# A helical minibinder against a Brevibacterium DUF3102 protein

The target was a DUF3102 domain-containing protein from Brevibacterium, possibly just one domain of it: MNEIIQAEVIRTGPEWASIIRNDLSRAVEGIVSAGQHLAQAKAEVGHGEWGPMLRGIGISQQHAHKLMQISQNEAISNHSCVSDLPRAVTALYELSRIDPDEFKQGMEDGVIHPDMTAQDAKNLGAGSGESSAFDKARKNLSAFEKNATSIADLDQWDQLINEADTTFRRIGGATYLRLKGEQ

The starting binder had 92 residues: SEEERELFYEIFRVRIVLLERQLELLEREVEEGRVERLERHMGRFERFFERFLQFSLYTAFDELSFPELAERRERLRRRYERLKRRVRELRR

Computed backbone of the complex, before any changes:
Amino acid sequence: MNEIIQAEVIRTGPEWASIIRNDLSRAVEGIVSAGQHLAQAKAEVGHGEWGPMLRGIGISQQHAHKLMQISQNEAISNHSCVSDLPRAVTALYELSRIDPDEFKQGMEDGVIHPDMTAQDAKNLGAGSGESSAFDKARKNLSAFEKNATSIADLDQWDQLINEADTTFRRIGGATYLRLKGEQ
Amino acid sequence: SEEERELFYEIFRVRIVLLERQLELLEREVEEGRVERLERHMGRFERFFERFLQFSLYTAFDELSFPELAERRERLRRRYERLKRRVRELRR
């Protein structure tokens, strides 16, 4: 090569980035579409035909479940978000399990982004669960209340209430001290 | 925070609900005339209610912050006093 050869650059770097980003967005759309069709197929095929169908297309029952779960998530199915989502099925699955308001906030904050791994998505859900350690405590308290109030045997009740009284005094005291410290 | 205030409210409320349920079970036993083991169960209710009352007073939380819960607690006390009177009548 004895001269500088001008490459035939039809598109710029930004133009190529746009094209490739659009291609990657279609991959997410394909994942959503596959999940939607799997859900429809499961409803339409006979009981004994589902397993053989999945084997014929080369996916496991677990993988089919993940695809169907992803497709049921309204935020992931929204076209306006698709280019900012990760493309891995495992990451999308973990995101599909996050509370819709937390998902929306994660998109706005840039915490959810195309380079996000499945582990990052799990950590976000756990972080949502950790920023909702309060929410987990509240849900556990509600579940405890429901289960406890269905007990009809006084001896079982007395055993339960003794343990619960000690625990709730401790937790309530700790919570009160934190509230007091905020004042 | 508002979250911590909400958690404290729910802890307080659930303790009242548990005591209300315990009283319901005691009331059922009295209504059905089963009083042989009732004194032990009533004594445990009194102990847990007293501990709850002491906790409520210690936190100074109930009547100024959550008047509906304070009212529920007072109604629960009155229900229990009626139960005690009924048990005395059944032992005659």

The site was a mostly helical stretch of the target from F134 to E182, mixing hydrophobic and charged side chains. The binder's first two helices lay against it. All structures and binding effects here are computational estimates that experiments would have to confirm. Each candidate was compared with the template, meaning the best design up to that point.

## The W157 end and the central groove

The first candidate was Q22S/R44N. Binder Q22, in helix 1, rested against target W157, while R44, in helix 2, formed a salt bridge with target D158. The pair was predicted to improve binding and became the template. S22 added a hydrogen bond to W157, and N44 held D158 through a hydrogen bond. Short polar side chains may fit well here, though neither substitution was tested alone.

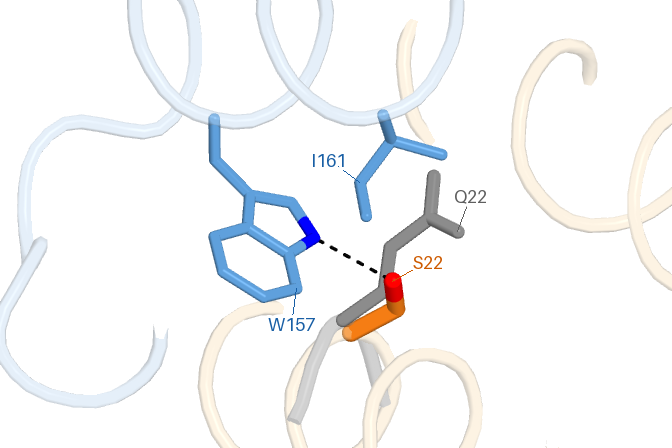
Q22S near target W157 and I161, with the old binder laid onto the new pose (old side chain gray, new one orange, target residues blue). Each close-up shows one of several predicted models, with close polar atoms joined by dashes; the text follows the consensus of the predictions, so the two can differ.

Next came R15Y/Y58K. Binder R15, in helix 1, paired with target D165 and touched F168, close to the like-charged R169. Y58, in helix 2, leaned on target Y176. Predicted binding was essentially unchanged, so the template stayed. Y15 hydrogen-bonded to D165 and lay against F168 and R169, while K58 only grazed Y176. A gain and a loss may have cancelled.

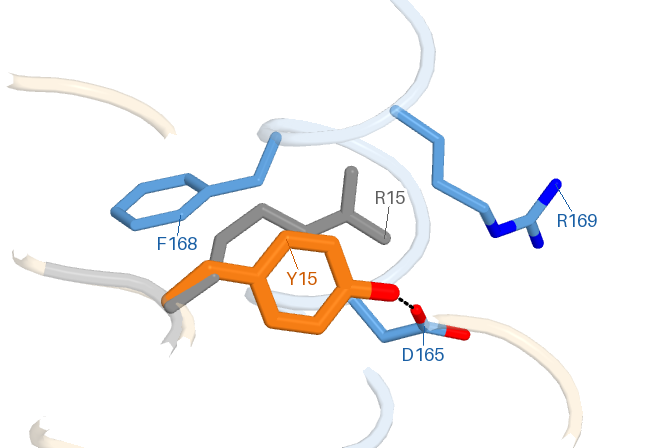
R15Y with target D165, F168 and R169.

## Both ends of helix 1

In L7W/L25I/E29G, binder L7 had touched target F134, L25 had met A152, L154 and W157, and E29 had reached L154. This was a much poorer predicted binder. W7 spread onto target A137, R138 and L141, but I25 lost A152 and G29 made no lasting contact. Glycine tends to destabilize helices, and tryptophan may have been too bulky despite its wider reach.

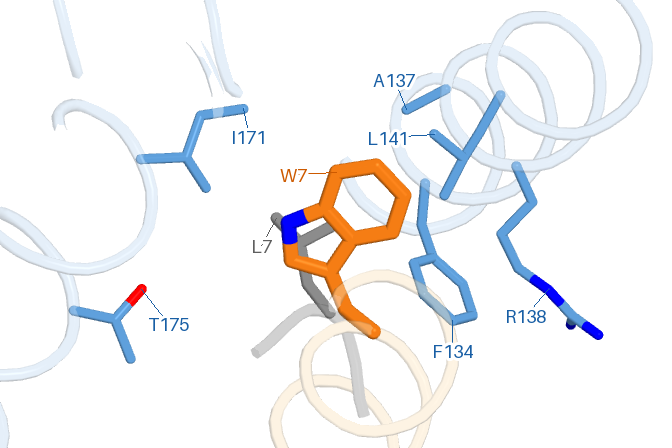
L7W among target F134, A137, R138 and L141.

E4D/S22V altered binder E4, which touched target L179 and formed a salt bridge with R178, and S22, the hydrogen-bond partner of target W157. Predicted binding hardly moved, and neither substitution was kept. D4 preserved the salt bridge, though it sat near the like-charged target E182. V22 still touched W157 without the hydrogen bond, suggesting that bond was dispensable.

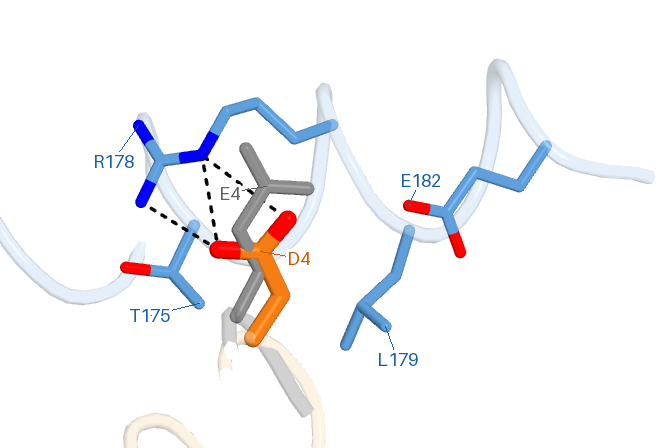
E4D with target R178, L179 and E182.

## The acidic patch and the F134 edge

R15I/N44K/A60Y replaced binder R15 and N44, the partners of target D165 and D158, along with loop residue A60, which brushed target Y176. Predicted binding was sharply reduced. I15 retained only F168, K44 touched D158 without bonding to it, and Y60 found no stable partner. Binder F8 also lost target Y176 and L179. Leaving both aspartates without these polar partners was a plausible cause.

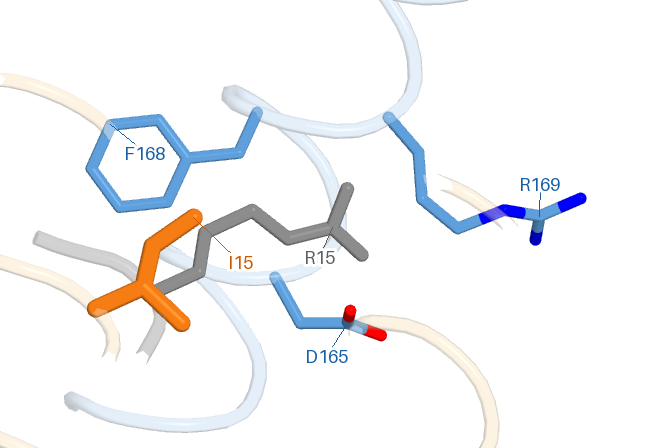
R15I with target D165, F168 and R169.

L7R/R47P changed binder L7, beside target F134, and R47, which hydrogen-bonded from helix 2 to target N162. The combination was predicted to impair binding severely. R7 still met F134 but brought positive charge near target R178, and P47 lost the hydrogen bond. A mid-helix proline disrupts backbone hydrogen bonding, so either substitution could have been responsible.

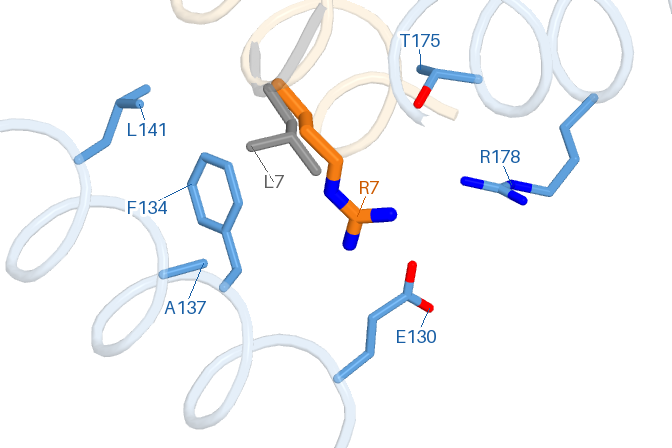
L7R near target F134, T175 and R178.

In E3K/D62L, binder E3 had rested on target F134, while loop residue D62 had no persistent contact. Predicted binding was reduced. K3 still touched F134 and L62 remained unengaged, so their own contacts explained little. Elsewhere, binder F8 and F55 lost target G172 and V14 lost F168, hinting at a shift in how the helices sat.

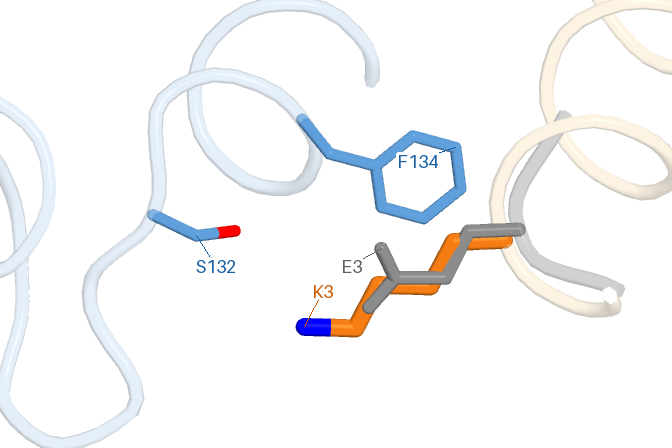
E3K beside target S132 and F134.

## The helix bearing D165 and R169

E4D/R51S shortened binder E4, the partner of target R178, and replaced helix 2 residue R51, which paired with target D165 but pressed against R169. This was a better predicted binder, and both substitutions entered the template. D4 kept its salt bridge, and S51 hydrogen-bonded to D165. Since E4D had brought no gain alongside S22V, relief of arginine–arginine repulsion was the likelier explanation, although R51S was never isolated.

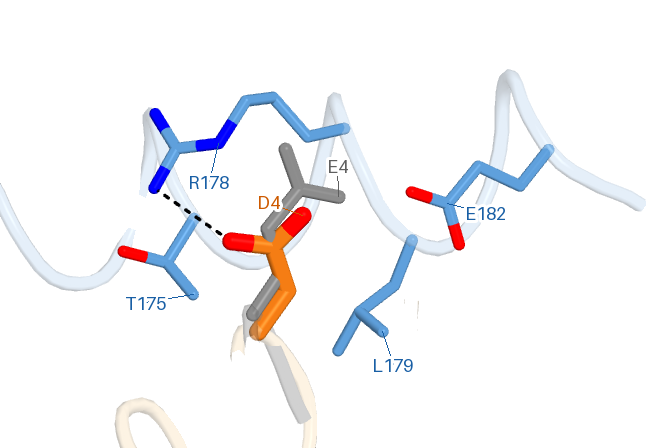
E4D alongside target T175, R178, L179 and E182.

F8Y/I11S/F48Y involved the hydrophobic middle of the interface. Binder F8 touched target T175, Y176 and L179, I11 covered I171 and G172, and F48 met I161 and D165. The substitutions were predicted to impair binding. Both tyrosines kept the old contacts, but S11 lost G172, and binder L18 lost target F168. Serine probably filled the space poorly, and the tyrosine hydroxyls may have been costly to bury.

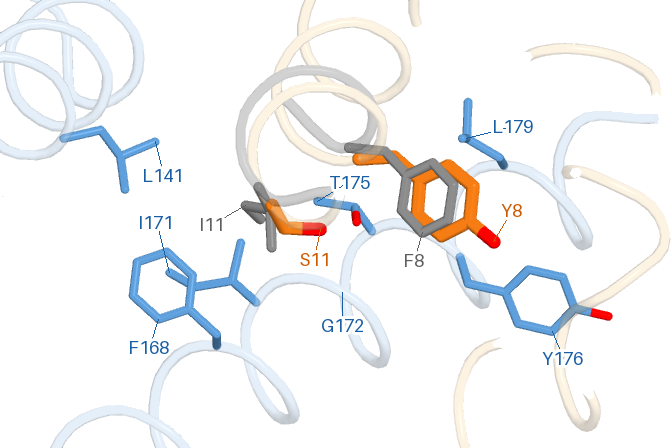
F8Y and I11S with target F168, I171, G172, T175 and Y176.

Q54E/F66D changed binder Q54 in helix 2 and F66 in the following loop, neither of which had a regular target partner. Predicted binding stayed level, as did the template. E54 formed a salt bridge with target R169, while D66 remained free. An ion pair at an exposed edge may gain little over contact with water.

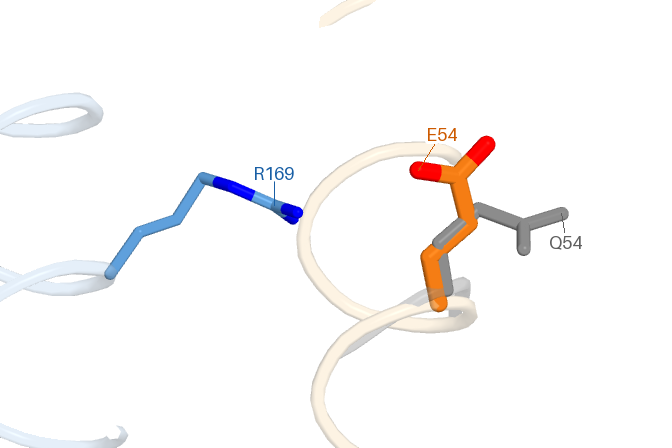
Q54E with target R169.

R15Y/F66D/R73I removed the binder arginine that met target D165 and F168, and changed F66 and helix 3 residue R73, both unengaged. Predicted binding was improved, and all three were carried forward. Y15 hydrogen-bonded to D165 and lay against F168 and R169, while binder F55 also gained R169. D66 just reached target S60, and I73 had no lasting contact. Tyrosine plausibly suited this mixed surface, but R15Y and F66D had each appeared in a candidate that made no gain. The benefit could have depended on S51, on the combination, or on an indirect effect of I73.

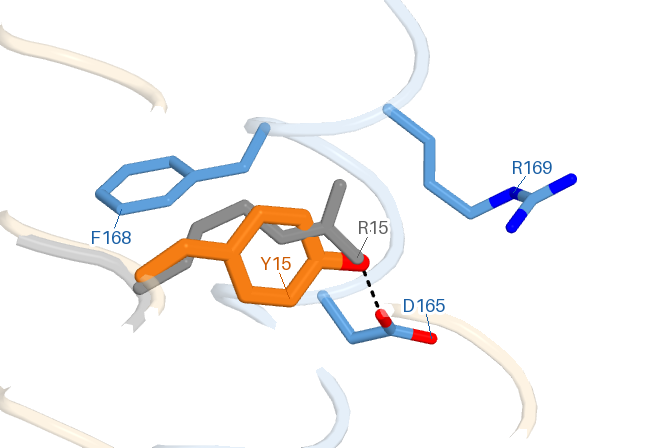
R15Y with target D165, F168 and R169, the old binder laid onto the new pose.

## The groove and its rim

In V14L/Y58K/A70K, binder V14 had sat against target F144, E145 and F168. Y58 had skimmed target R169 and Y176, and A70, in helix 3, had no partner. There was no appreciable change in predicted binding, and the template stood. L14 made the same contacts as valine, suggesting room for either. K58 approached the like-charged R169, and K70 stayed clear of the target.

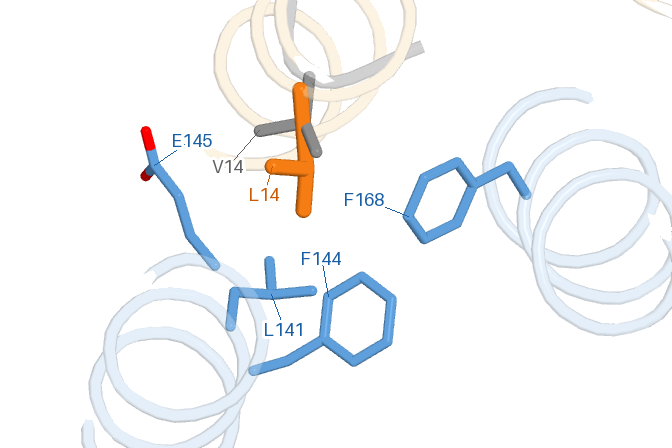
V14L among target L141, F144, E145 and F168.

S51T/Q54M/F55W altered one face of helix 2. Binder S51 hydrogen-bonded to target D165 and R169, Q54 grazed R169, and F55 covered R169 and G172. The result was a poorer predicted binder. T51 touched R169 but lost the hydrogen bonds, M54 was unengaged, and W55 reached nothing new. The lost bonds were a plausible cause, though the larger ring could have contributed.

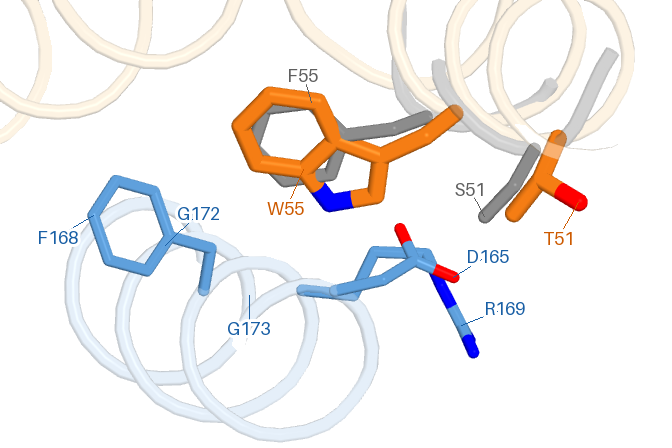
F55W and S51T near target D165, R169, G172 and G173.

E2L/Q54E/E63D changed binder E2, beside target H65, Q54, at the fringe of target R169, and loop residue E63, whose backbone hydrogen-bonded to target Q61. Predicted binding was about the same, and nothing was kept. L2 still touched H65, E54 paired with R169, and D63 only skimmed Q61. These peripheral contacts seemed to matter little, or to offset one another.

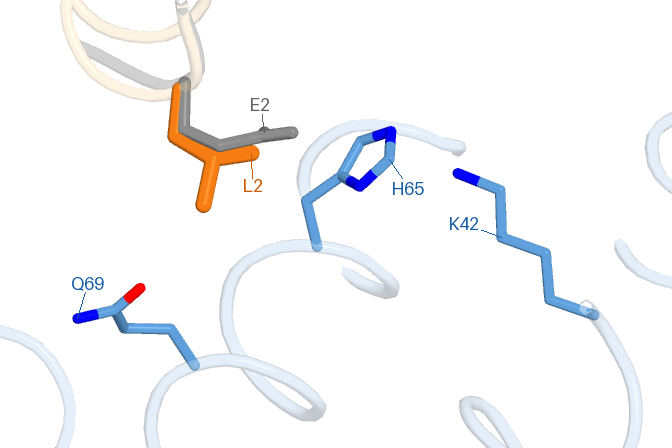
E2L with target K42, H65 and Q69.

Q54E/S56T combined substitutions at binder Q54, in faint contact with target R169, and S56, an unengaged helix 2 residue. Predicted binding was again unchanged. E54 formed its salt bridge and T56 found no partner, while binder Y15 lost its contact with R169. The glutamate may simply have competed for that arginine.

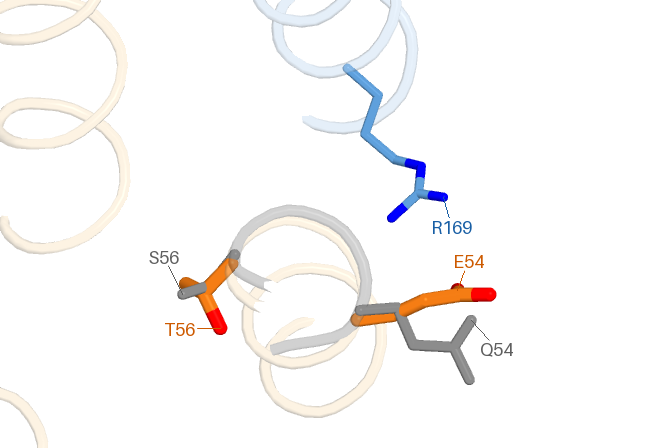
Q54E and S56T, shown with target R169.

## The whole interface

The best design came from the R15Y/F66D/R73I candidate and carried E4D/R15Y/Q22S/R44N/R51S/F66D/R73I in all. It was a far better predicted binder than the start, with a confidently modelled interface.

Its sequence was: SEEDRELFYEIFRVYIVLLERSLELLEREVEEGRVERLERHMGNFERFFESFLQFSLYTAFDELSDPELAERIERLRRRYERLKRRVRELRR

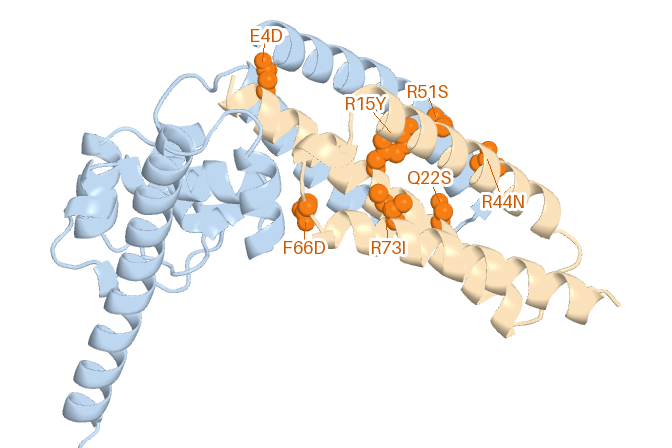
The final complex, with the target pale blue, the binder pale orange and side chains that differ from the start as orange spheres.

The predictions favored a continuous hydrophobic strip. Binder L7, F8, I11, V14, L18 and L25 covered the target from F134 and Y176, past F168 and F144, to W157 and L154, with F48 and F55 alongside. Leucine was also tolerated at binder position 14.

Opposite the target's charged middle, the predictions favored neutral hydrogen bonders: binder N44 at target D158, and Y15 and S51 at the D165/R169 pair. Position 22 took a small residue, serine or valine, against target W157. Around the edges, an acid at binder position 4 paired with target R178, R13 paired with E145, and R21 bonded to the target backbone at T149 and I151, although positions 13 and 21 were never varied.

The predictions argued against glycine or proline within the contacting helices, tryptophan or arginine at binder position 7, serine at 11, and losing the polar bonds at 15, 44 and 51. Each of these warnings came from substitutions made in combination. Extra contacts alone were a poor guide, since the salt bridge from binder E54 to target R169 never came with a predicted gain.